Interviewer: What surface does this 72-residue minibinder cover on its target, an IrrE N-terminal-like domain-containing protein?

The target: MKFVIRDLVKQLCKKYNTNNPYELADYLKINILNWDLHEEINGFYKYEKRNRFIVINNNLSPSMQRTVCAHELGHAILHTHANTPFLRKNTFFSVDKLEIEANTFAALLLIDDTTINLGDTKACIAYKNNIPVELLEFYTFY

The starting binder: SLYVEFIEIIVKAKSVAEIVERIARLLSKFAGDPELQRLMKRLEALRGKGFSATIKVLGELAIFVNRMEKKQ

Predicted complex (target, then binder):
């Protein structure tokens, strides 16, 4: 599954010349909404009548909002008809296969491998890419 | 939590009609609240429409539910 997700992410980024999840959502005609959600909810993805919606918790930090957008974009592409909220308690630690795949998509999308130098720590890579360091657990170096 | 249940209804429901029914049941103990009454009337009017039409009302309901959960 990780090789399939990696190839899909590479294809998307090359096709649209961006790894910005907001720009990709726009190109793919996926609706992005910002709601004031309870802190227990990072966001969610919903599919309804051939429309795809990404709802992001407006109260998250900008870095976390971007990460949530990438995570929900993963659901929009990999799990188009599956509808599950992204809960704060499950951030980066879920054993749910669909959530793991969405985090993998987000990691592979948000980490620009051209910015990675030999010897970079996970913390350095996370800083360079403006992502939570925990997302690096889902990234595969090839 | 009440808020997580509210969000799960919105995410998992297959139609606006289902959203209306399940939210009304979830929030039944607040049925006397005038703000909830106004929001539910607006949502009920959208029963035959798609999710896009409900976005504004559901956003306002999310704020209401969050406020009510904090009062508990």
């Amino acid at each position: 599954m990780k090789f399939v997700i990696r190839d899909l992410v590479k294809q998307l980024c090359k096709k649209y010349n961006t790894n910005n999840p907001y720009e990709l959502a726009d190109y793919l005609k996926i609706n992005i909404l910002n709601w004031d959600l309870h802190e227990e909810i990072n966001g969610f993805y919903k599919y309804e009548k051939r429309n795809r919606f990404i709802v992001i918790n407006n109260n998250l930090s900008p870095s976390m909002q971007r990460t949530v957008c990438a995570h929900e974009l993963g659901h929009a592409i990999l799990h188009t008809h599956a509808n599950t909220p992204f809960l704060r308690k499950n951030t980066f630690f879920s054993v749910d296969k669909l959530e793991i795949e969405a985090n993998t998509f987000a990691a592979l999308l948000l980490i620009d491998d051209t910015t990675i130098n030999l010897g970079d720590t996970k913390a350095c890579i996370a800083y360079k890419n403006n992502i939570p360091v925990e997302l690096l657990e889902f990234y595969t170096f090839y | 939590s009440l808020y997580v249940e509210f969000i799960e209804i919105i995410v998992k429901a297959k139609s606006v009609a289902e959203i209306v029914e399940r939210i009304a049941r979830l929030l039944s103990k607040f049925a006397g609240d005038p703000e909830l009454q106004r929001l539910m009337k607006r949502l009920e009017a959208l029963r035959g429409k798609g999710f896009s039409a409900t976005i504004k009302v559901l956003g306002e309901l999310a704020i209401f539910v969050n406020r009510m959960e904090k009062k508990q």

Designer: It covers several strands and their neighbouring loops. Binder helix 1 lies along target H38, E40, I41, F44 and N83 to P85, while helix 4 covers target L33, W35, K46, E48 and F53. All structures and outcomes here are a model's predictions, plausible but not verified by measurement.

Interviewer: Would the I7L/E8V candidate bind more weakly or more strongly than the start?

Designer: More weakly, the model predicts. Binder I7 rests against target I41 and F44, while E8 only grazes target P85. The candidate has no reliable placement; isoleucine's shape may matter, but neither change is isolated.

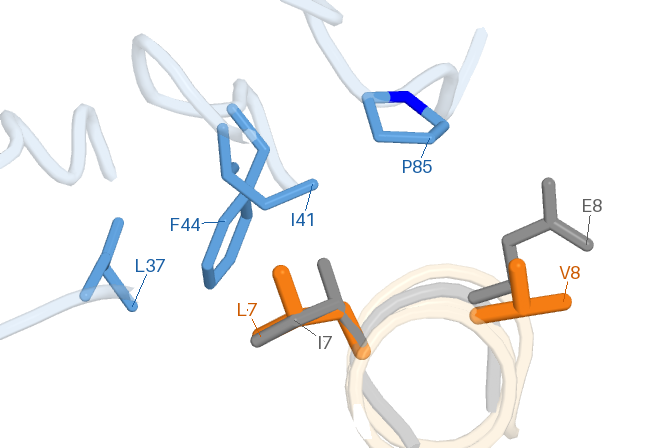
I7L/E8V near target I41, F44 and P85, with old side chains gray, new ones orange and target residues blue. Throughout, dashed lines are the polar contacts of just the one model drawn; the description keeps to bonds found in a majority of the models.

Interviewer: How does S1Y/V11L change affinity?

Designer: Predicted affinity stays about level, so the start remains the current lead. Binder L11 keeps valine's packing on target F44 and N83 to P85. Some hydrogen bonds to target E40 and K46 disappear, perhaps offset by new packing, including binder I10 on target W35.

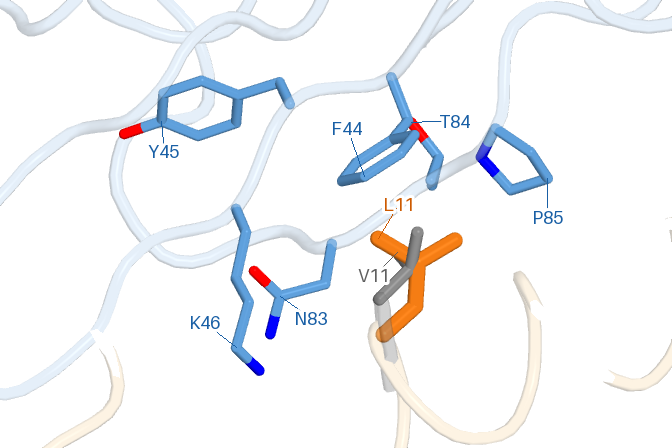
V11L beside target F44, K46 and N83 to P85.

Interviewer: With V4S/I10A, would the complex be more or less stable?

Designer: Far less stable, as modelled. Binder V4 touches target E40, and binder I10 covers target F44. Trimming both probably removes useful nonpolar surface, though the new arrangement is uncertain.

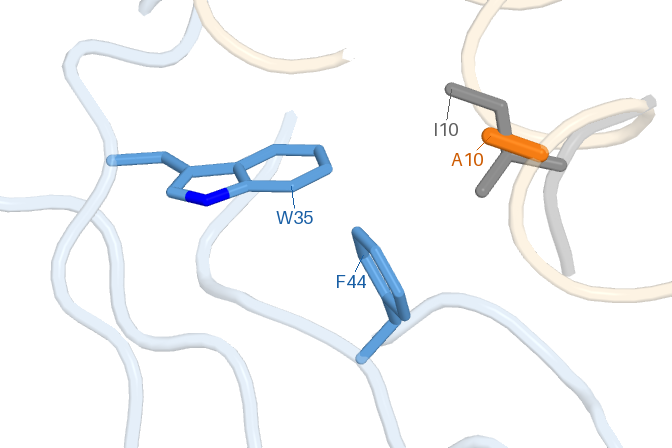
I10A overlaid on the earlier pose, near target W35 and F44.

Interviewer: Does F51Y/I63V bind more tightly or more loosely than the current lead?

Designer: Neither, by prediction, and it is not kept. Binder Y51 preserves the ring's packing against target K46, E48 and F53, plus the backbone hydrogen bond to E48. Either residue at 63 merely brushes target D36.

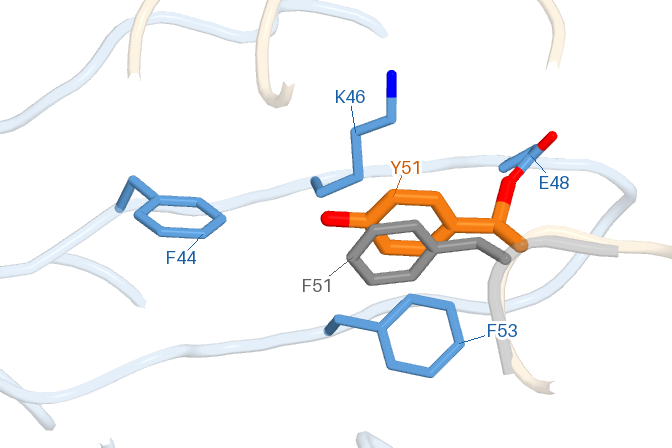
F51Y among target K46, E48 and F53.

Interviewer: In the model, does Y3P/I10K tighten or loosen the complex?

Designer: It loosens it greatly, leaving no dependable pose. Binder Y3 lies against target L37, H38 and I41 and hydrogen-bonds to the H38 backbone. Proline lacks that reach, and lysine would bring charge beside target F44; either could hurt.

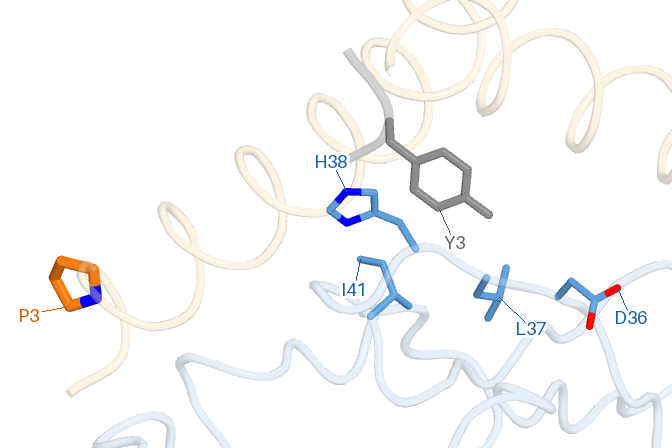
Y3P overlaid on the earlier pose, near target L37, H38 and I41.

Interviewer: Does Y3R/L58N bring stronger binding?

Designer: No, predicted binding weakens sharply. Flexible, charged arginine replaces the binder's Y3 ring, and polar asparagine replaces the leucine against target W35. The new contacts are unresolved, but both patches may lose packing.

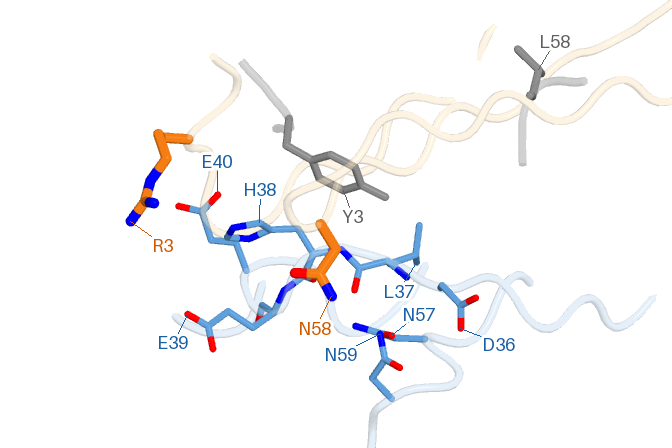
Y3R/L58N overlaid on the earlier pose, near target D36 to E40.

Interviewer: Would V4T/L58P bind more weakly or more strongly?

Designer: Much more weakly, in the prediction, with no settled pose. Threonine keeps roughly valine's shape beside target E40. Proline might distort helix 4 and forfeit the contact with target W35, though the pair cannot be separated.

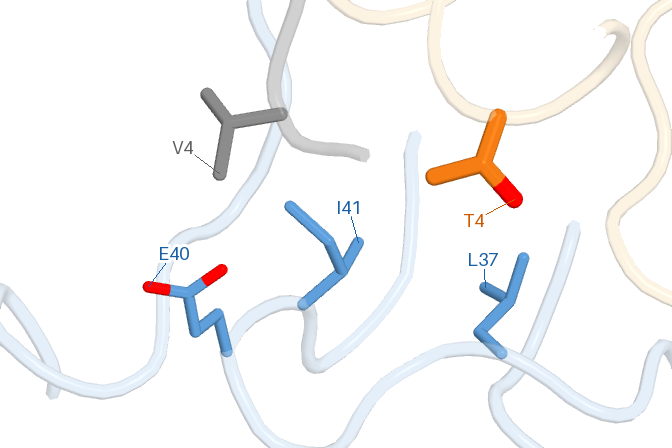
V4T overlaid on the earlier pose, near target L37, E40 and I41.

Interviewer: What does K12R/G50M do to affinity?

Designer: It lowers the computed affinity. Binder K12 only skims target N83, as binder G50 does target E48 and K49, so contacts explain little. Perhaps the binder's loop needs glycine's backbone freedom.

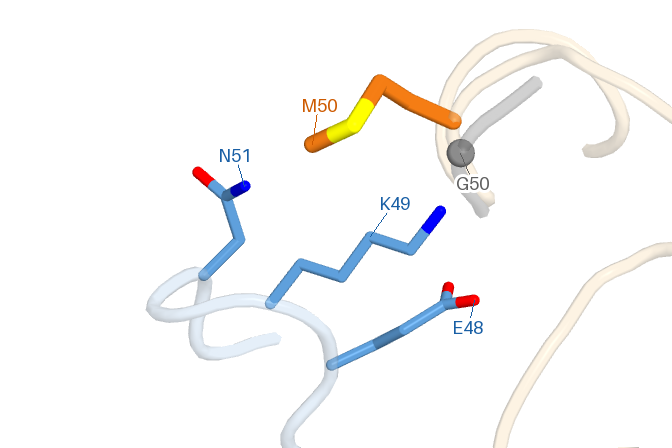
G50M near target E48, K49 and N51.

Interviewer: If A13Y/L58S goes in, is the complex more or less stable?

Designer: Less stable, the model suggests, without a clear pose. The binder's A13 backbone hydrogen-bonds to target K46, which a bulky ring might disturb. Small, polar serine is also unlikely to cover target W35 as leucine does.

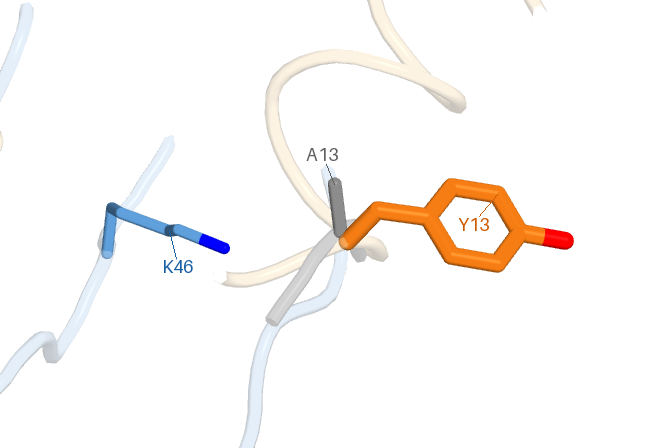
A13Y beside target K46.

Interviewer: Is K12G/F51W a tighter or looser binder?

Designer: Looser, by prediction, and its placement is uncertain. Tryptophan may be too large for the site between target K46, E48 and F53 that accepts phenylalanine and tyrosine. Alternatively, glycine may destabilize helix 1.

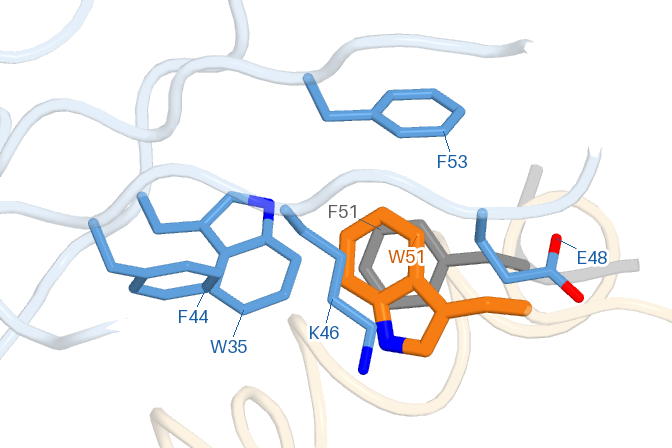
F51W among target K46, E48 and F53.

Interviewer: Does G48P/I55Y tighten or loosen the modelled complex?

Designer: It loosens it. Binder I55 fits against target L33, W35 and F53, where tyrosine could be crowded. Binder G48 has no lasting target contact, but proline could reshape its loop. No firm pose distinguishes these explanations.

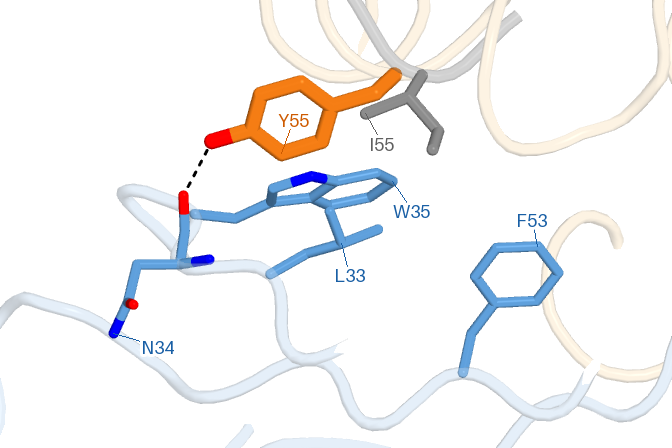
I55Y near target L33, W35 and F53.

Interviewer: Does S1N/Y3F strengthen binding?

Designer: No, predicted binding roughly matches the current lead, which stays. Binder N1 still hydrogen-bonds to target E40, and binder F3 still covers target L37, H38 and I41. Tyrosine's hydrogen bond to H38 is lost, so it seems dispensable here.

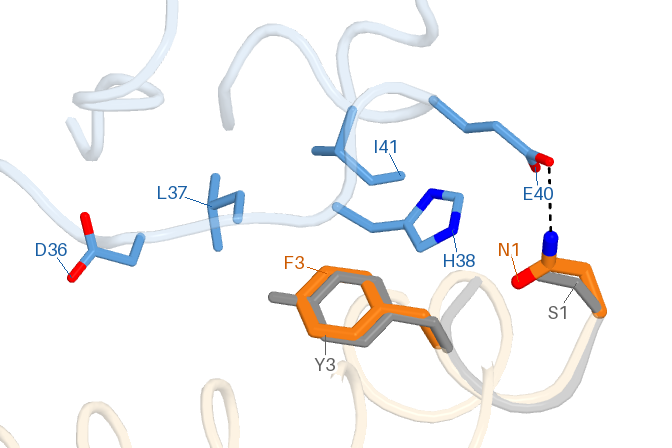
S1N/Y3F near target L37, H38, E40 and I41.

Interviewer: Would I7M/E8K bind more weakly or more strongly?

Designer: Weaker binding is expected, with no trustworthy pose. Like leucine, methionine may fit target I41 and F44 less well than isoleucine. However, both candidates also remove binder E8, so its loss could contribute.

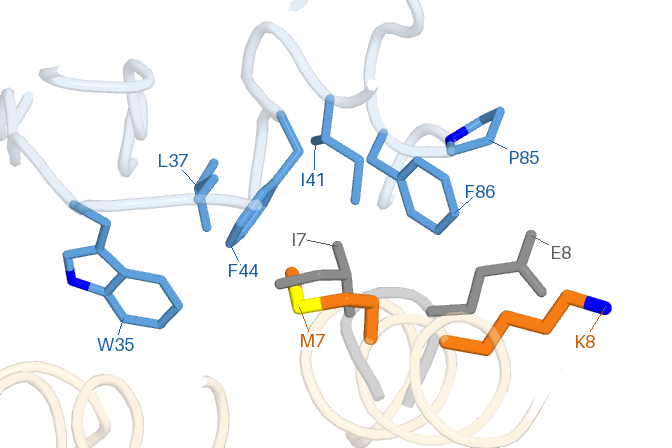
I7M/E8K near target I41, F44 and P85.

Interviewer: How does F51L/I55V affect affinity?

Designer: It lowers it in the model. Both original binder residues touch target F53, and losing a ring while shortening its neighbour may leave that patch underfilled. The new contacts cannot be assigned reliably.

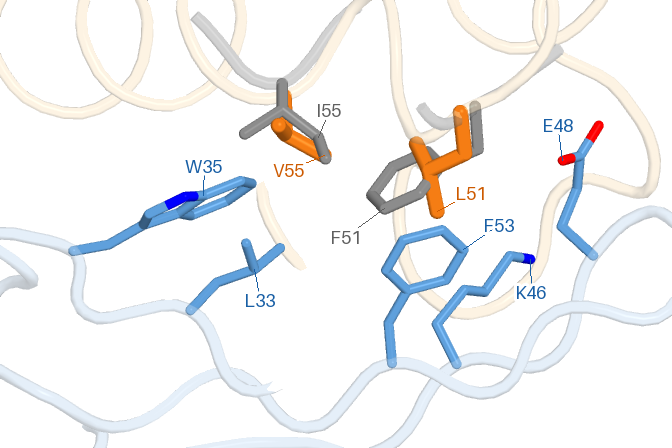
F51L/I55V near target L33, W35, K46, E48 and F53.

Interviewer: Would G48K/L58E make the complex more or less stable?

Designer: Far less stable, by prediction, and without a definite pose. Glutamate puts charge where binder L58 meets target W35. Every candidate replacing that leucine so far fares worse, suggesting a need for nonpolar packing, although each carries a second change.

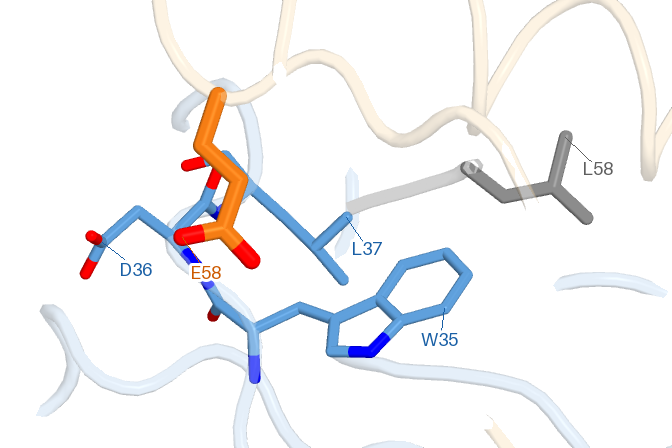
L58E overlaid on the earlier pose, near target W35, D36 and L37.

Interviewer: Does Y3H/N66S bind more tightly or more loosely?

Designer: Far more tightly, as predicted, and it becomes the current lead. Binder H3 packs only against target H38, while binder S66 lightly touches target D36 to H38. Binder V4 and I10 gain contacts with target L87 and W35 respectively, and binder E69 no longer sits near the like-charged target E40. The smaller side chains may let the helices settle better, but neither earns the credit alone.

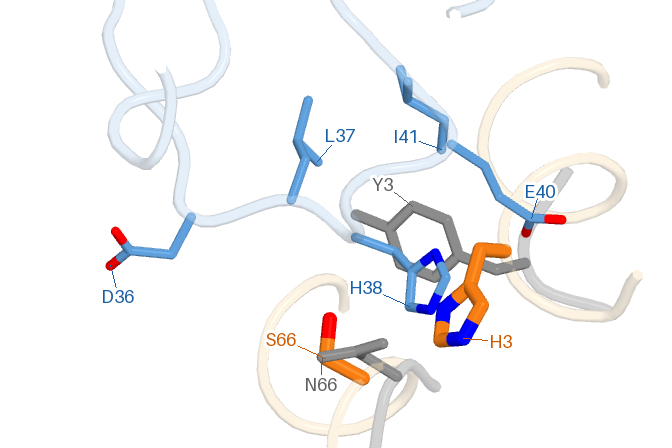
Y3H/N66S near target D36, L37, H38, E40 and I41.

Interviewer: In the model, does adding I55V/I63P tighten or loosen the complex?

Designer: It tightens it greatly, and both changes carry forward. Binder V55 keeps target L33 but gives up F53, which binder S52 now touches. Binder P63 meets target D36, as isoleucine does. Binder H3 gains target I41, while binder S1 and V4 lose their contacts. Proline usually disrupts helices, so a useful adjustment of helix 4 is only a guess. Valine's different showing alongside F51L suggests that context matters.

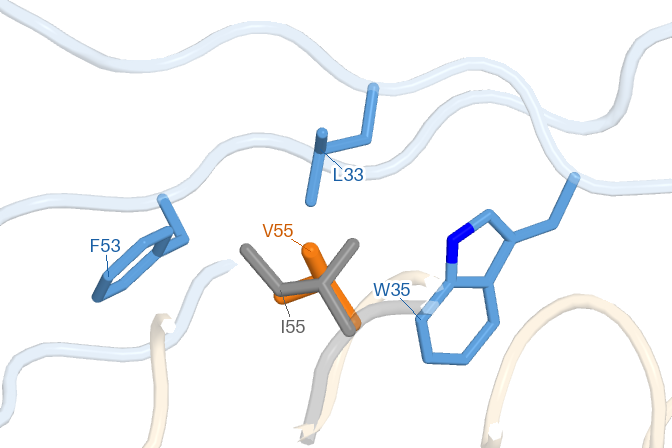
I55V near target L33, W35 and F53.

Interviewer: Does E8R/M68I bring stronger binding than the current lead?

Designer: No, computed binding is about equal, and neither change is kept. Binder R8 only grazes target P85 and L87, and position 68 has no persistent contact either way. A new hydrogen bond from binder S66 to the target's H38 backbone brings no evident gain.

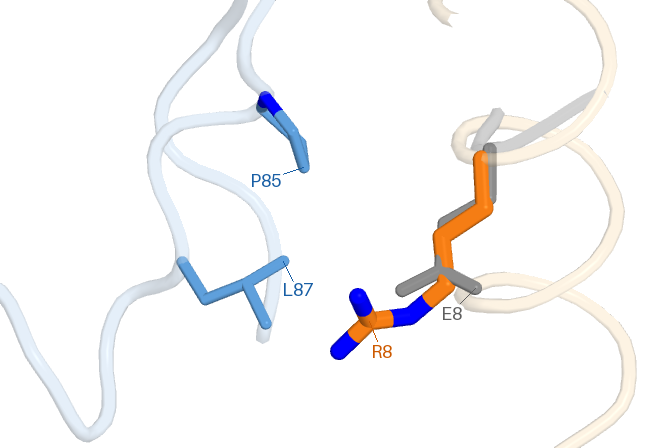
E8R near target P85 and L87.

Interviewer: Would H3Y/S66N bind more weakly or more strongly?

Designer: Far more weakly, the model predicts. Binder H3 in the current lead hydrogen-bonds to target H38 and E40; tyrosine touches H38 and I41 but makes neither bond. Binder N66 meets target H38 as serine does, while binder I10 loses target W35. This reversal supports H3 and S66 as a pair.

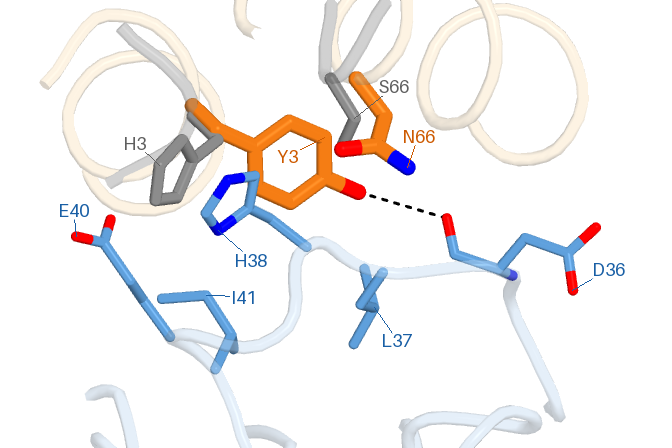
H3Y/S66N near target H38, E40 and I41.

Interviewer: Which design is best overall?

Designer: The one carrying Y3H/I55V/I63P/N66S, predicted to bind far better than the start, with a confidently modelled interface.

Its sequence: SLHVEFIEIIVKAKSVAEIVERIARLLSKFAGDPELQRLMKRLEALRGKGFSATVKVLGELAPFVSRMEKKQ

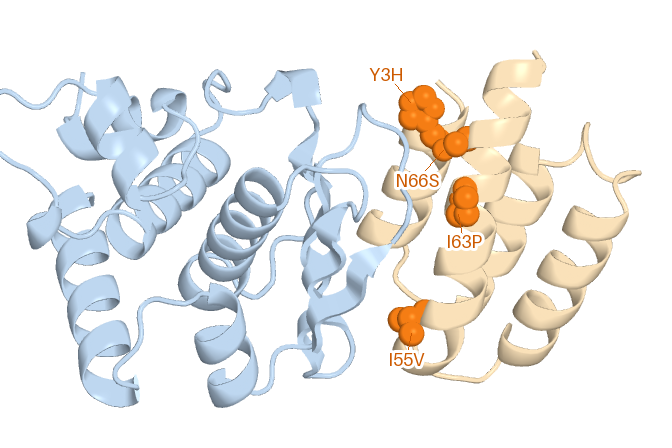
The final complex, with the target pale blue, the binder pale orange and the Y3H/I55V/I63P/N66S side chains as orange spheres.

Interviewer: What does this target want from a binder?

Designer: The predictions favor a nonpolar centre: binder I7, I10 and V11 around target F44, with binder I10 and L58 against target W35. Backbone hydrogen bonds hold target K46 and E48, beside a single aromatic ring, phenylalanine or tyrosine, at binder position 51.

Around the target's D36 to I41 loop, they favor histidine at binder position 3, able to hydrogen-bond to target H38 and E40, together with a small serine at 66. On that background, they favor binder V55 on target L33 paired with binder P63 on target D36.

They disfavor polar residues or proline at binder position 58, alanine or lysine at 10, leucine or methionine at 7, proline or arginine at 3, tryptophan or leucine at 51, and tyrosine at 55. Because every candidate carries two changes, each preference at a single position remains an inference.